Tuning a minibinder against 5-hydroxyisourate hydrolase

Our target was 5-hydroxyisourate hydrolase from Candidatus Kentron sp. LFY: MMNISVHILDMADGRGATEVPIRLEREISPGQSIVVFVGITLPDGRRMDLLPKKAPMGIYRMIIDSGAYFARRDIVARFPRILITFRADQDVNYHLPVYIGPHAFQTYRGS

We began with this 80-residue minibinder: SLFFEVEAEFLPDPKSPIKSKMGVKDENDGKYVKVTLTVSPSGKIVDEKIEDNSGEFKVKVEAEYDPEENIVRIKVEIEN

Predicted starting complex, target first:
């Protein structure tokens, strides 16, 4: 069953970035999207199974508020917001590992 | 078909370039592309490295400075 997962990690220590605000959207037409998920990462930096059952295939966008994570630590992040857009068109789990730091970020899409 | 896009905005710091890495890996066939960018405080790409082990990926990289918002925007698109 098609689904989406994310794992956000802090570059400084490789530990999960806890309570990072995330928003997942699906594009329904040009310039129009609906919200699929809004929440925060768990203590290990993960959120699994972000899609409901039988979620439609299409274009998904993850918005990650790394600025809020670093602000709780009294750090001004140079990348306060990261947006990841991808096509989900196969019956697989789309996994997004995201490494965040105040001066850098790294992300990949696996499937 | 594959489509993967990363966008980020940041406040420029005249003393510090910004680094980012992004990519796609297909676990079934081992094909991947990795994009490493270094962007200057003025919004210019000062280093770009693309590692594509299959030759199948098309990569588009953009960076621009928005003087009204005082923000640098980067955008990386990967398709096949």
């Amino acid at each position: 069953m098609m689904n989406i997962s994310v794992h956000i990690l802090d570059m400084a220590d490789g530990r999960g970035a806890t309570e990072v605000p995330i928003r997942l959207e699906r594009e329904i037409s040009p310039g129009q999207s609906i919200v699929v998920f809004v929440g925060i990462t768990l203590p290990d930096g993960r959120r699994m199974d972000l899609l409901p059952k039988k979620a439609p295939m299409g274009i998904y966008r993850m918005i990650i508020d790394s600025g809020a994570y670093f602000a709780r630590r009294d750090i001004v992040a140079r990348f306060p917001r990261i947006l990841i857009t991808f096509r989900a068109d196969q019956d697989v789990n789309y996994h997004l590992p995201v490494y965040i730091g105040p001066h850098a970020f790294q992300t990949y899409r696996g499937s | 078909s594959l489509f993967f896009e990363v966008e980020a905005e940041f406040l420029p710091d005249p003393k510090s370039p910004i680094k980012s890495k992004m990519g796609v890996k297909d676990e079934n066939d081992g094909k991947y592309v990795k994009v490493t960018l270094t962007v200057s405080p003025s919004g210019k790409i000062v280093d770009e490295k693309i590692e594509d082990n299959s030759g199948e990926f098309k990569v588009k990289v953009e960076a621009e400075y928005d003087p009204e918002e005082n923000i640098v925007r980067i955008k990386v698109e990967i398709e096949n």

The site centred on two target strands, Arg81 to Arg87 and Ala104 to Gly110, with their adjoining loops. The binder's first strand paired with the former through backbone hydrogen bonds, and its second strand with the latter. Every structure and effect here came from computed predictions, with nothing measured. Each variant was made from, and compared with, the best design so far, the incumbent.

The F10K+M22R+E27D edits greatly reduced predicted affinity. Binder Phe10 had rested on target Arg78 and Phe79, Met22 on target Phe105 and Thr107, and Glu27 on target Ser111. The variant could not be placed reliably, so we can only suspect that charges suited the two hydrophobic positions poorly.

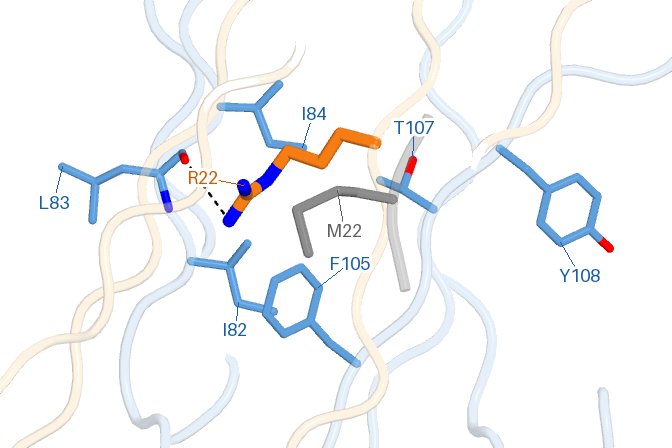
M22R is shown with the old side chain gray, the new one orange, and target residues including Ile84, Phe105 and Thr107 blue. The close-ups each come from a single predicted structure, whose polar contacts are dashed; the text goes by what most predictions agree on, which may be fewer bonds.

In silico, F3M+F4Y left affinity about the same. On the binder's first strand, Met3 kept phenylalanine's contacts with target Thr85, Phe86 and Arg87 and added Ile59, suggesting that a flexible hydrophobic chain could serve. Binder Tyr4 held target Ile84 and Arg109 but lost Tyr108. The incumbent stayed.

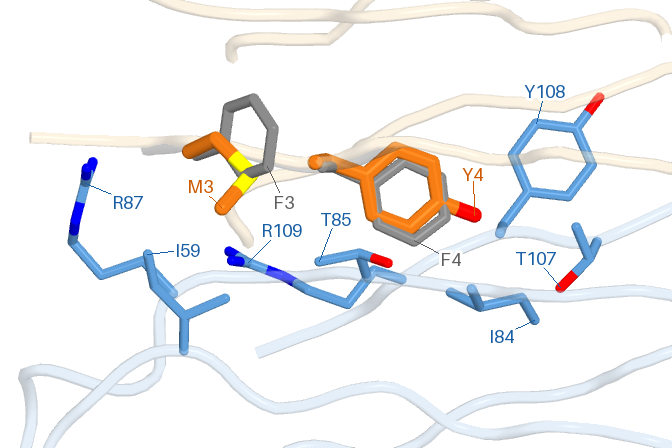
F3M+F4Y is shown with target Ile59, Ile84, Arg87 and Arg109.

With E9S+F10D, the binder was predicted to bind far more loosely. Its Glu9 had formed a salt bridge with target Arg81, which serine could not replace. Its Asp10 found no lasting contact where phenylalanine had covered target Arg78 and Phe79. Either loss could have mattered.

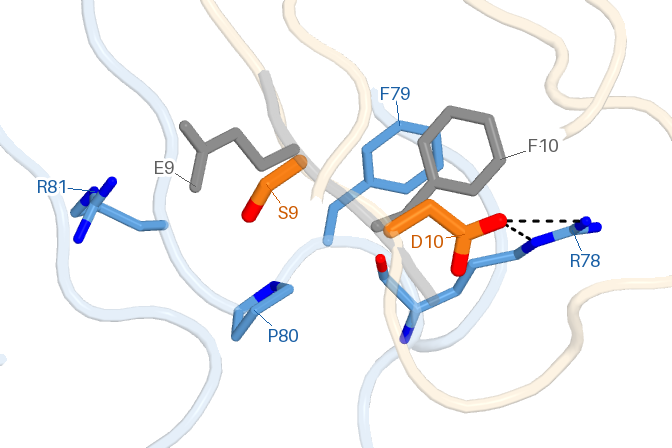
E9S+F10D appears beside target Arg78, Phe79, Pro80 and Arg81.

Consider I18L+V24Q+I74V. Relative to the incumbent, computed affinity fell sharply. Binder Ile18 had leaned on target Phe79 and binder Ile74 on target Phe105, while Val24 only grazed the target. No trustworthy arrangement emerged for this variant, so the contacts could not identify a cause.

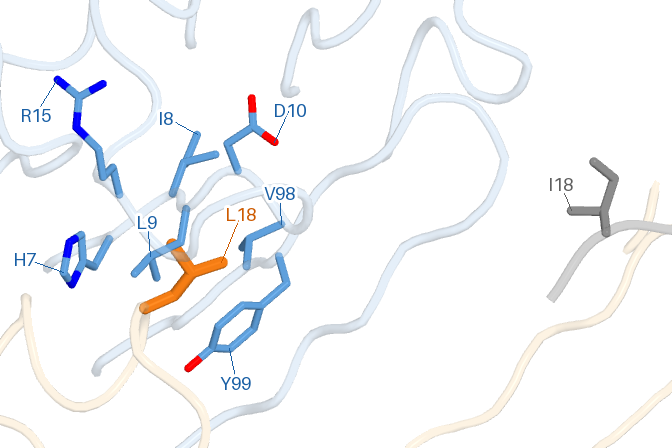
I18L, with the variant laid onto the earlier design's pose, is shown with target His7, Leu9, Arg15 and Tyr99.

What F4E+V6L+F10N produced was much weaker predicted binding. Binder Glu4 gained a salt bridge to target Arg109 but gave up Ile84 and Tyr108. Binder Leu6 traded target Phe105 for Ile84, and Asn10 hydrogen-bonded to target Arg78. The new polar bonds apparently did not repay the loss of aromatic packing.

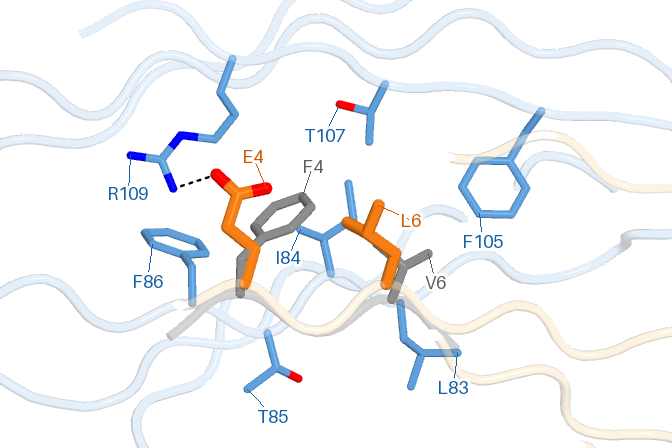
F4E+V6L is shown with target Ile84, Phe105, Thr107 and Arg109.

The next change was L2K+I18L, and the modelled outcome was a decline. Binder Leu2 had scarcely met the target, whereas Lys2 put a positive charge near target Arg109, and binder Ser1 lost its hydrogen bonds. Repulsion may have outweighed the wider reach of binder Leu18, which added target Arg78 and His103.

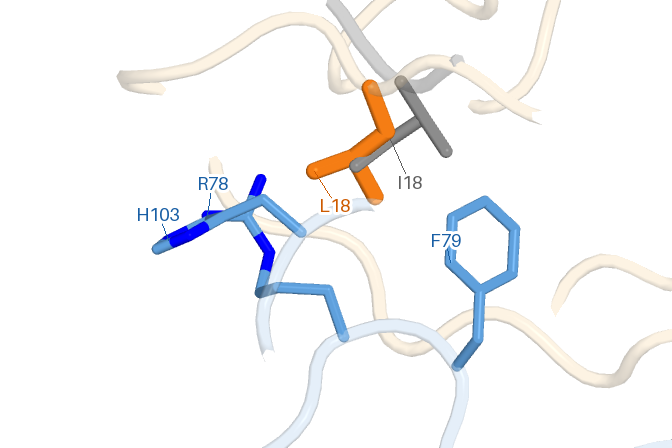
I18L appears with target Arg78, Phe79 and His103.

The S1E+A8P+P12E edits strongly reduced predicted affinity. Binder Glu1 lost serine's hydrogen bonds to target Arg87 and Asp89, while position 12 stayed peripheral. Binder Pro8 added target Phe79 to alanine's contact with Phe105, but proline lacks an amide hydrogen and may have distorted the first strand.

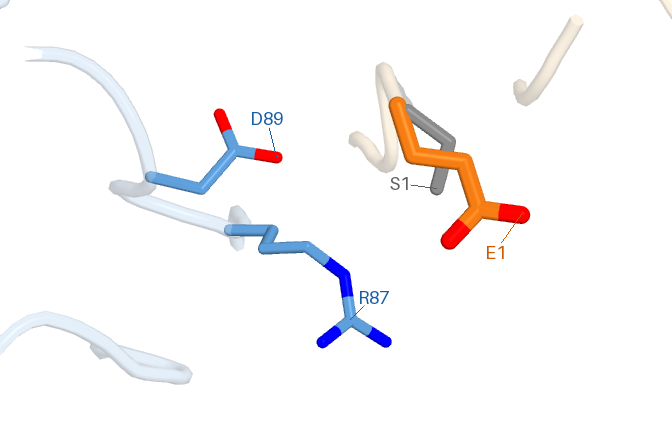
S1E is shown near target Arg87 and Asp89.

In silico, F3G+V24D lowered affinity greatly. Binder Phe3 had lain across target Thr85, Phe86 and Arg87, and glycine left no side chain to do that. Both glycine and aspartate are also poor strand formers, though without a dependable model of the complex these remained guesses.

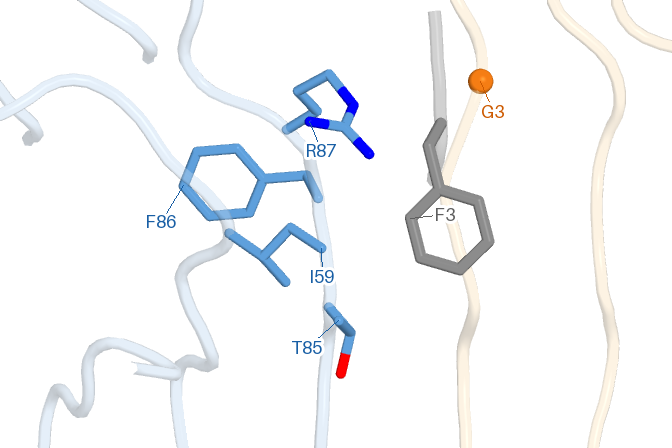
F3G is shown with target Ile59, Thr85, Phe86 and Arg87.

With S1D+K34L, the binder was expected to bind about as before. Its Asp1 kept the backbone hydrogen bonds to target Arg87 and Asp89, losing only serine's side-chain bond. Its Lys34 had merely brushed target Tyr108, so leucine probably had little to lose. The starting design remained the incumbent.

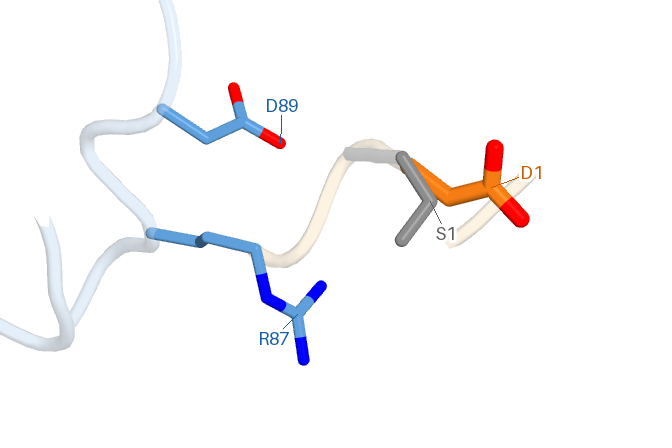
S1D appears beside target Arg87 and Asp89.

Consider E5D+I74G. Here predicted affinity was lowered. Binder Asp5 preserved the backbone pairing with target Thr85, but Gly74, on the binder's sixth strand, lost isoleucine's contact with target Phe105. Removing that hydrophobic bulk may have loosened the interface or the binder's own fold.

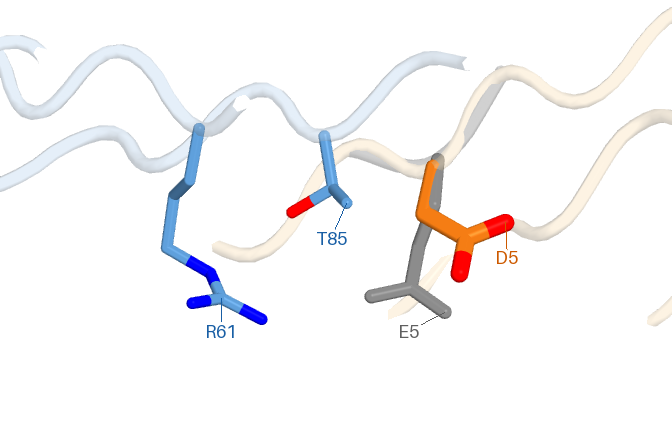
E5D is shown with target Arg61 and Thr85.

What E5Q+M22Q+G23F produced was tighter predicted binding. On the binder's second strand, Phe23 retained glycine's backbone bonds to target Thr107 and Arg109 and laid a ring against Tyr108. Binder Gln5 still paired with target Thr85, while Gln22 largely withdrew from target Phe105 and Thr107. The aromatic contact plausibly helped, although no edit was isolated. All three were carried forward.

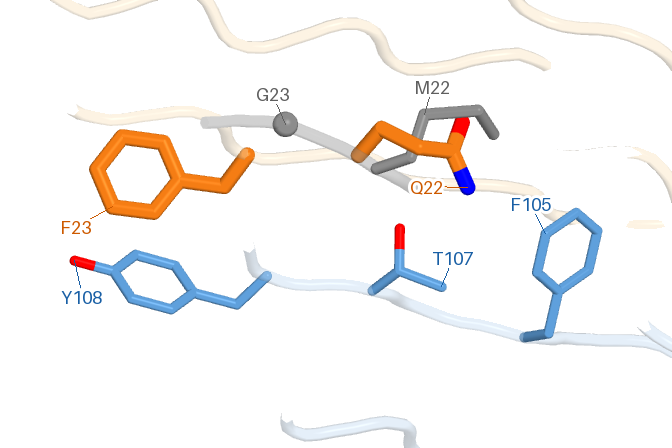
M22Q+G23F is shown with target Phe105, Thr107 and Tyr108.

The next change was Q22M+F23E, and the computed outcome was an improvement. The restored binder Met22 settled against target Phe79 and Phe105. Binder Glu23 lay against target Gln106 and hydrogen-bonded to Tyr108, and its backbone now paired with target Phe105 and Thr107 instead of Thr107 and Arg109. In other words, the strand had slid by two residues into a new register, which may have suited both side chains. This variant became the incumbent.

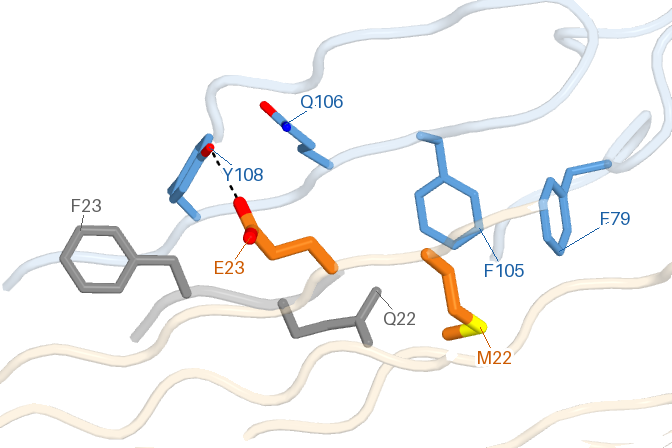
Q22M+F23E, with the old binder laid onto the new pose, is shown with target Phe79, Phe105, Gln106 and Tyr108.

The F4Y+I18H+M22E edits were roughly neutral for predicted affinity. Binder Tyr4 added a hydrogen bond to target Thr107, His18 kept isoleucine's contact with target His103, and Glu22 held target Phe105 but lost Phe79. Gains and losses may have cancelled, and the edits were not kept.

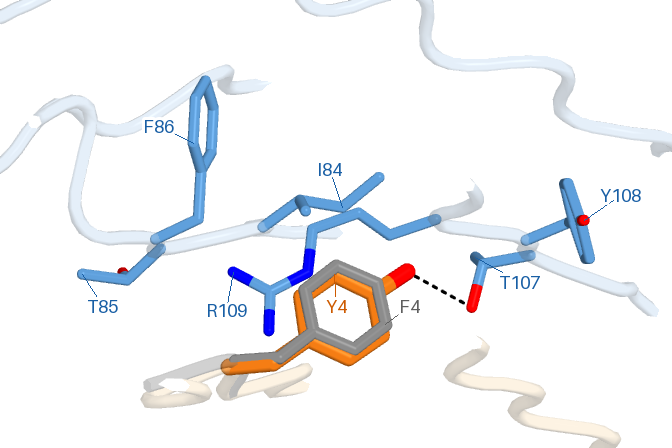
F4Y appears with target Ile84, Thr107 and Arg109.

In silico, S1D+F10K lowered affinity steeply. Binder position 1 hardly engaged the target before or after, while Lys10 kept target Phe79 but lost Arg78. Since S1D had been tolerated earlier, the likelier cause was replacing an aromatic ring with a positive charge beside that arginine.

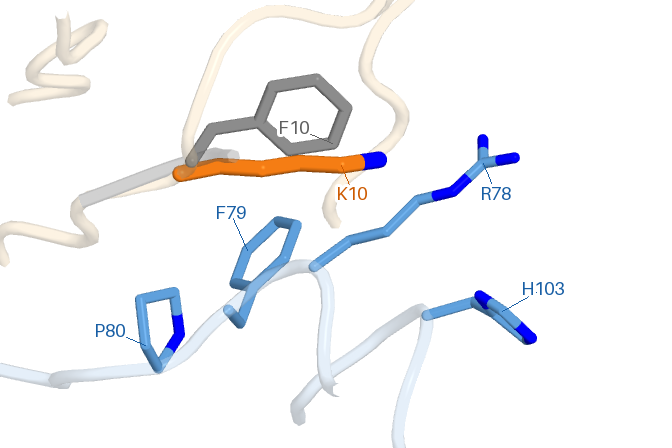
F10K is shown with target Arg78, Phe79, Pro80 and His103.

With E23G+K25R, the binder was predicted to bind far more loosely. Its Gly23 lost the contacts with target Gln106 and Tyr108, and the backbone slipped back to its original pairing. Binder Arg25 also lacked lysine's packing against target Tyr108. This suggested that Glu23 had helped hold the newer register.

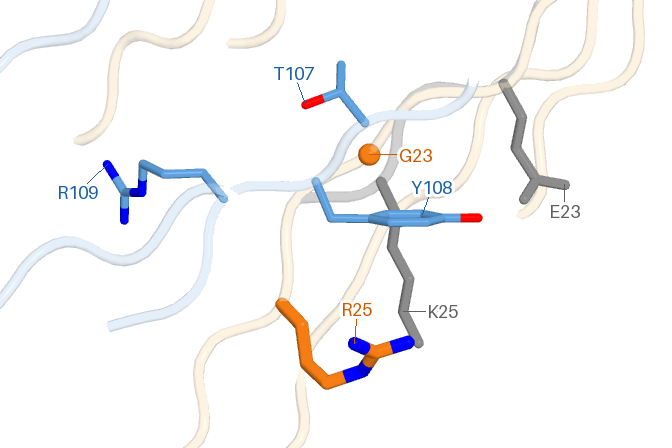
E23G+K25R, with the old binder laid onto the new pose, is shown with target Thr107, Tyr108 and Arg109.

Consider S20R+E23P+I74A. Modelled affinity dropped far below the incumbent's. Binder Pro23 lost the backbone bonds to target Phe105 and Thr107, understandably for a residue unable to donate one. Binder Arg20 gave up serine's contact with target His103 and brought like charge near Arg78. Binder position 74 was already marginal to the interface.

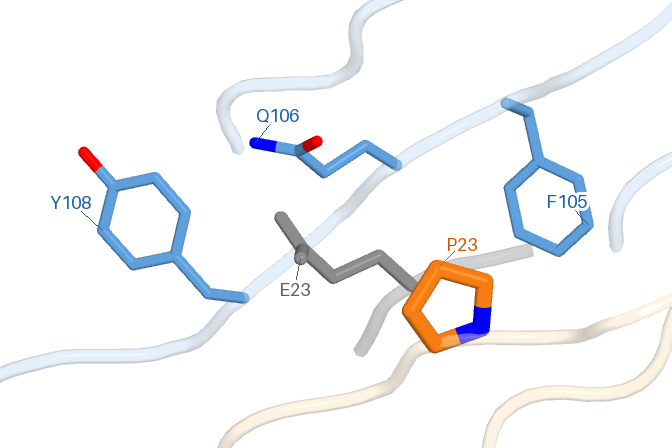
E23P appears with target Phe105, Gln106 and Tyr108.

What Q5S+L11F+P12W produced was much weaker predicted binding. Binder Ser5 kept its pairing with target Thr85. In the binder's loop, Phe11 lost leucine's contact with target Pro80, Trp12 only skimmed target Arg78, and Asp13 lost its salt bridge to that arginine. The bulky rings may have reshaped the loop.

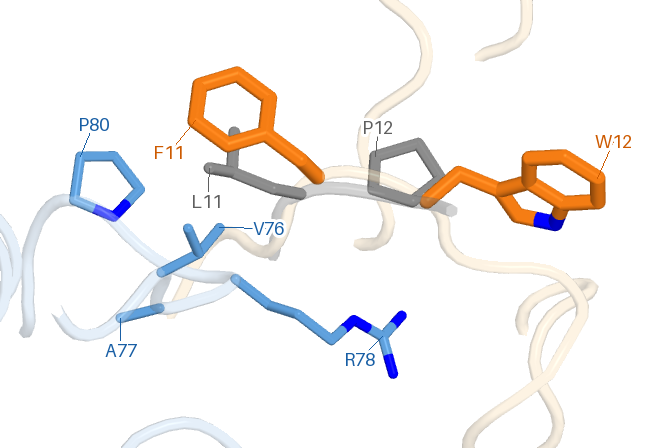
L11F+P12W is shown with target Val76, Ala77, Arg78 and Pro80.

The next change was L2M+E7D+N28F, and predicted binding was essentially unchanged. Binder Asp7 kept the backbone pairing with target Leu83, while Met2 and Phe28 made no stable contact. The hydrogen bond from binder Asn28 to target Ser111 thus seemed dispensable. The incumbent stayed.

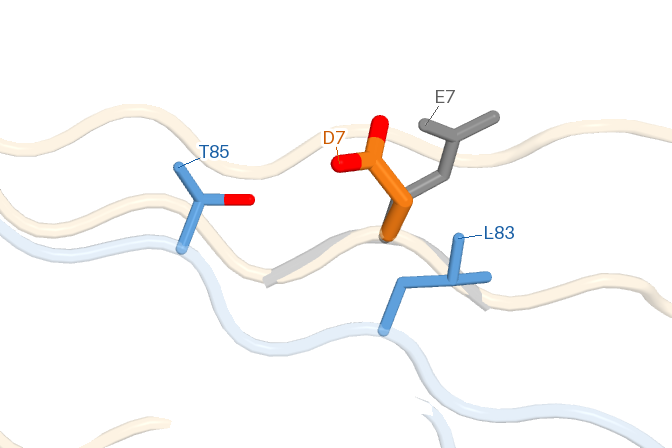
E7D is shown beside target Leu83 and Thr85.

The best design overall came from E5Q+M22Q+G23F followed by Q22M+F23E: SLFFQVEAEFLPDPKSPIKSKMEVKDENDGKYVKVTLTVSPSGKIVDEKIEDNSGEFKVKVEAEYDPEENIVRIKVEIEN

Its net difference from the start was just E5Q+G23E, yet its predicted binding was far better, and its interface was modelled with confidence.

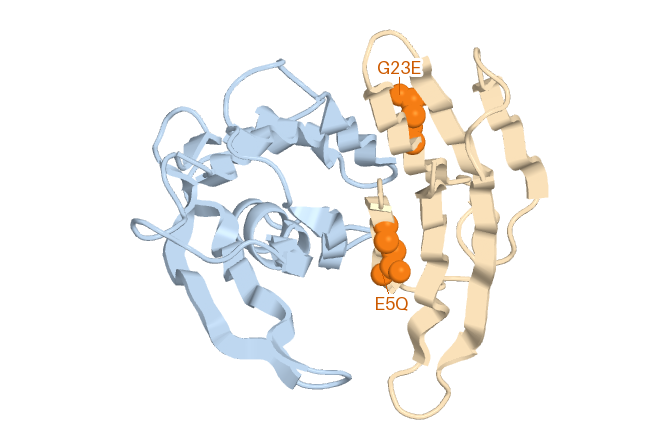
The whole final complex is shown with the target pale blue, the binder pale orange, and the side chains changed by E5Q+G23E as orange spheres.

So what did this target want? The predictions favored two binder strands paired with its backbone, through positions 3, 5, 7 and 9 and positions 21, 23, 25 and 27. They favored substantial hydrophobic or aromatic side chains at binder positions 3 and 4, compact Val6 and Ala8 against target Phe105, and Phe10 against target Arg78 and Phe79. Every variant that replaced Phe10 fared far worse, though always alongside other edits. In the best design, binder Glu9, Asp13 and Asp26 met target Arg81, Arg78 and Arg109, respectively, and binder Glu23 hydrogen-bonded to target Tyr108 in the shifted register. Binder position 22 was more forgiving, accepting methionine or, with accompanying edits, glutamine or glutamate.

The predictions argued against proline or new glycine in the pairing strands, added positive charge near the target's arginines, and bulky rings together at binder positions 11 and 12.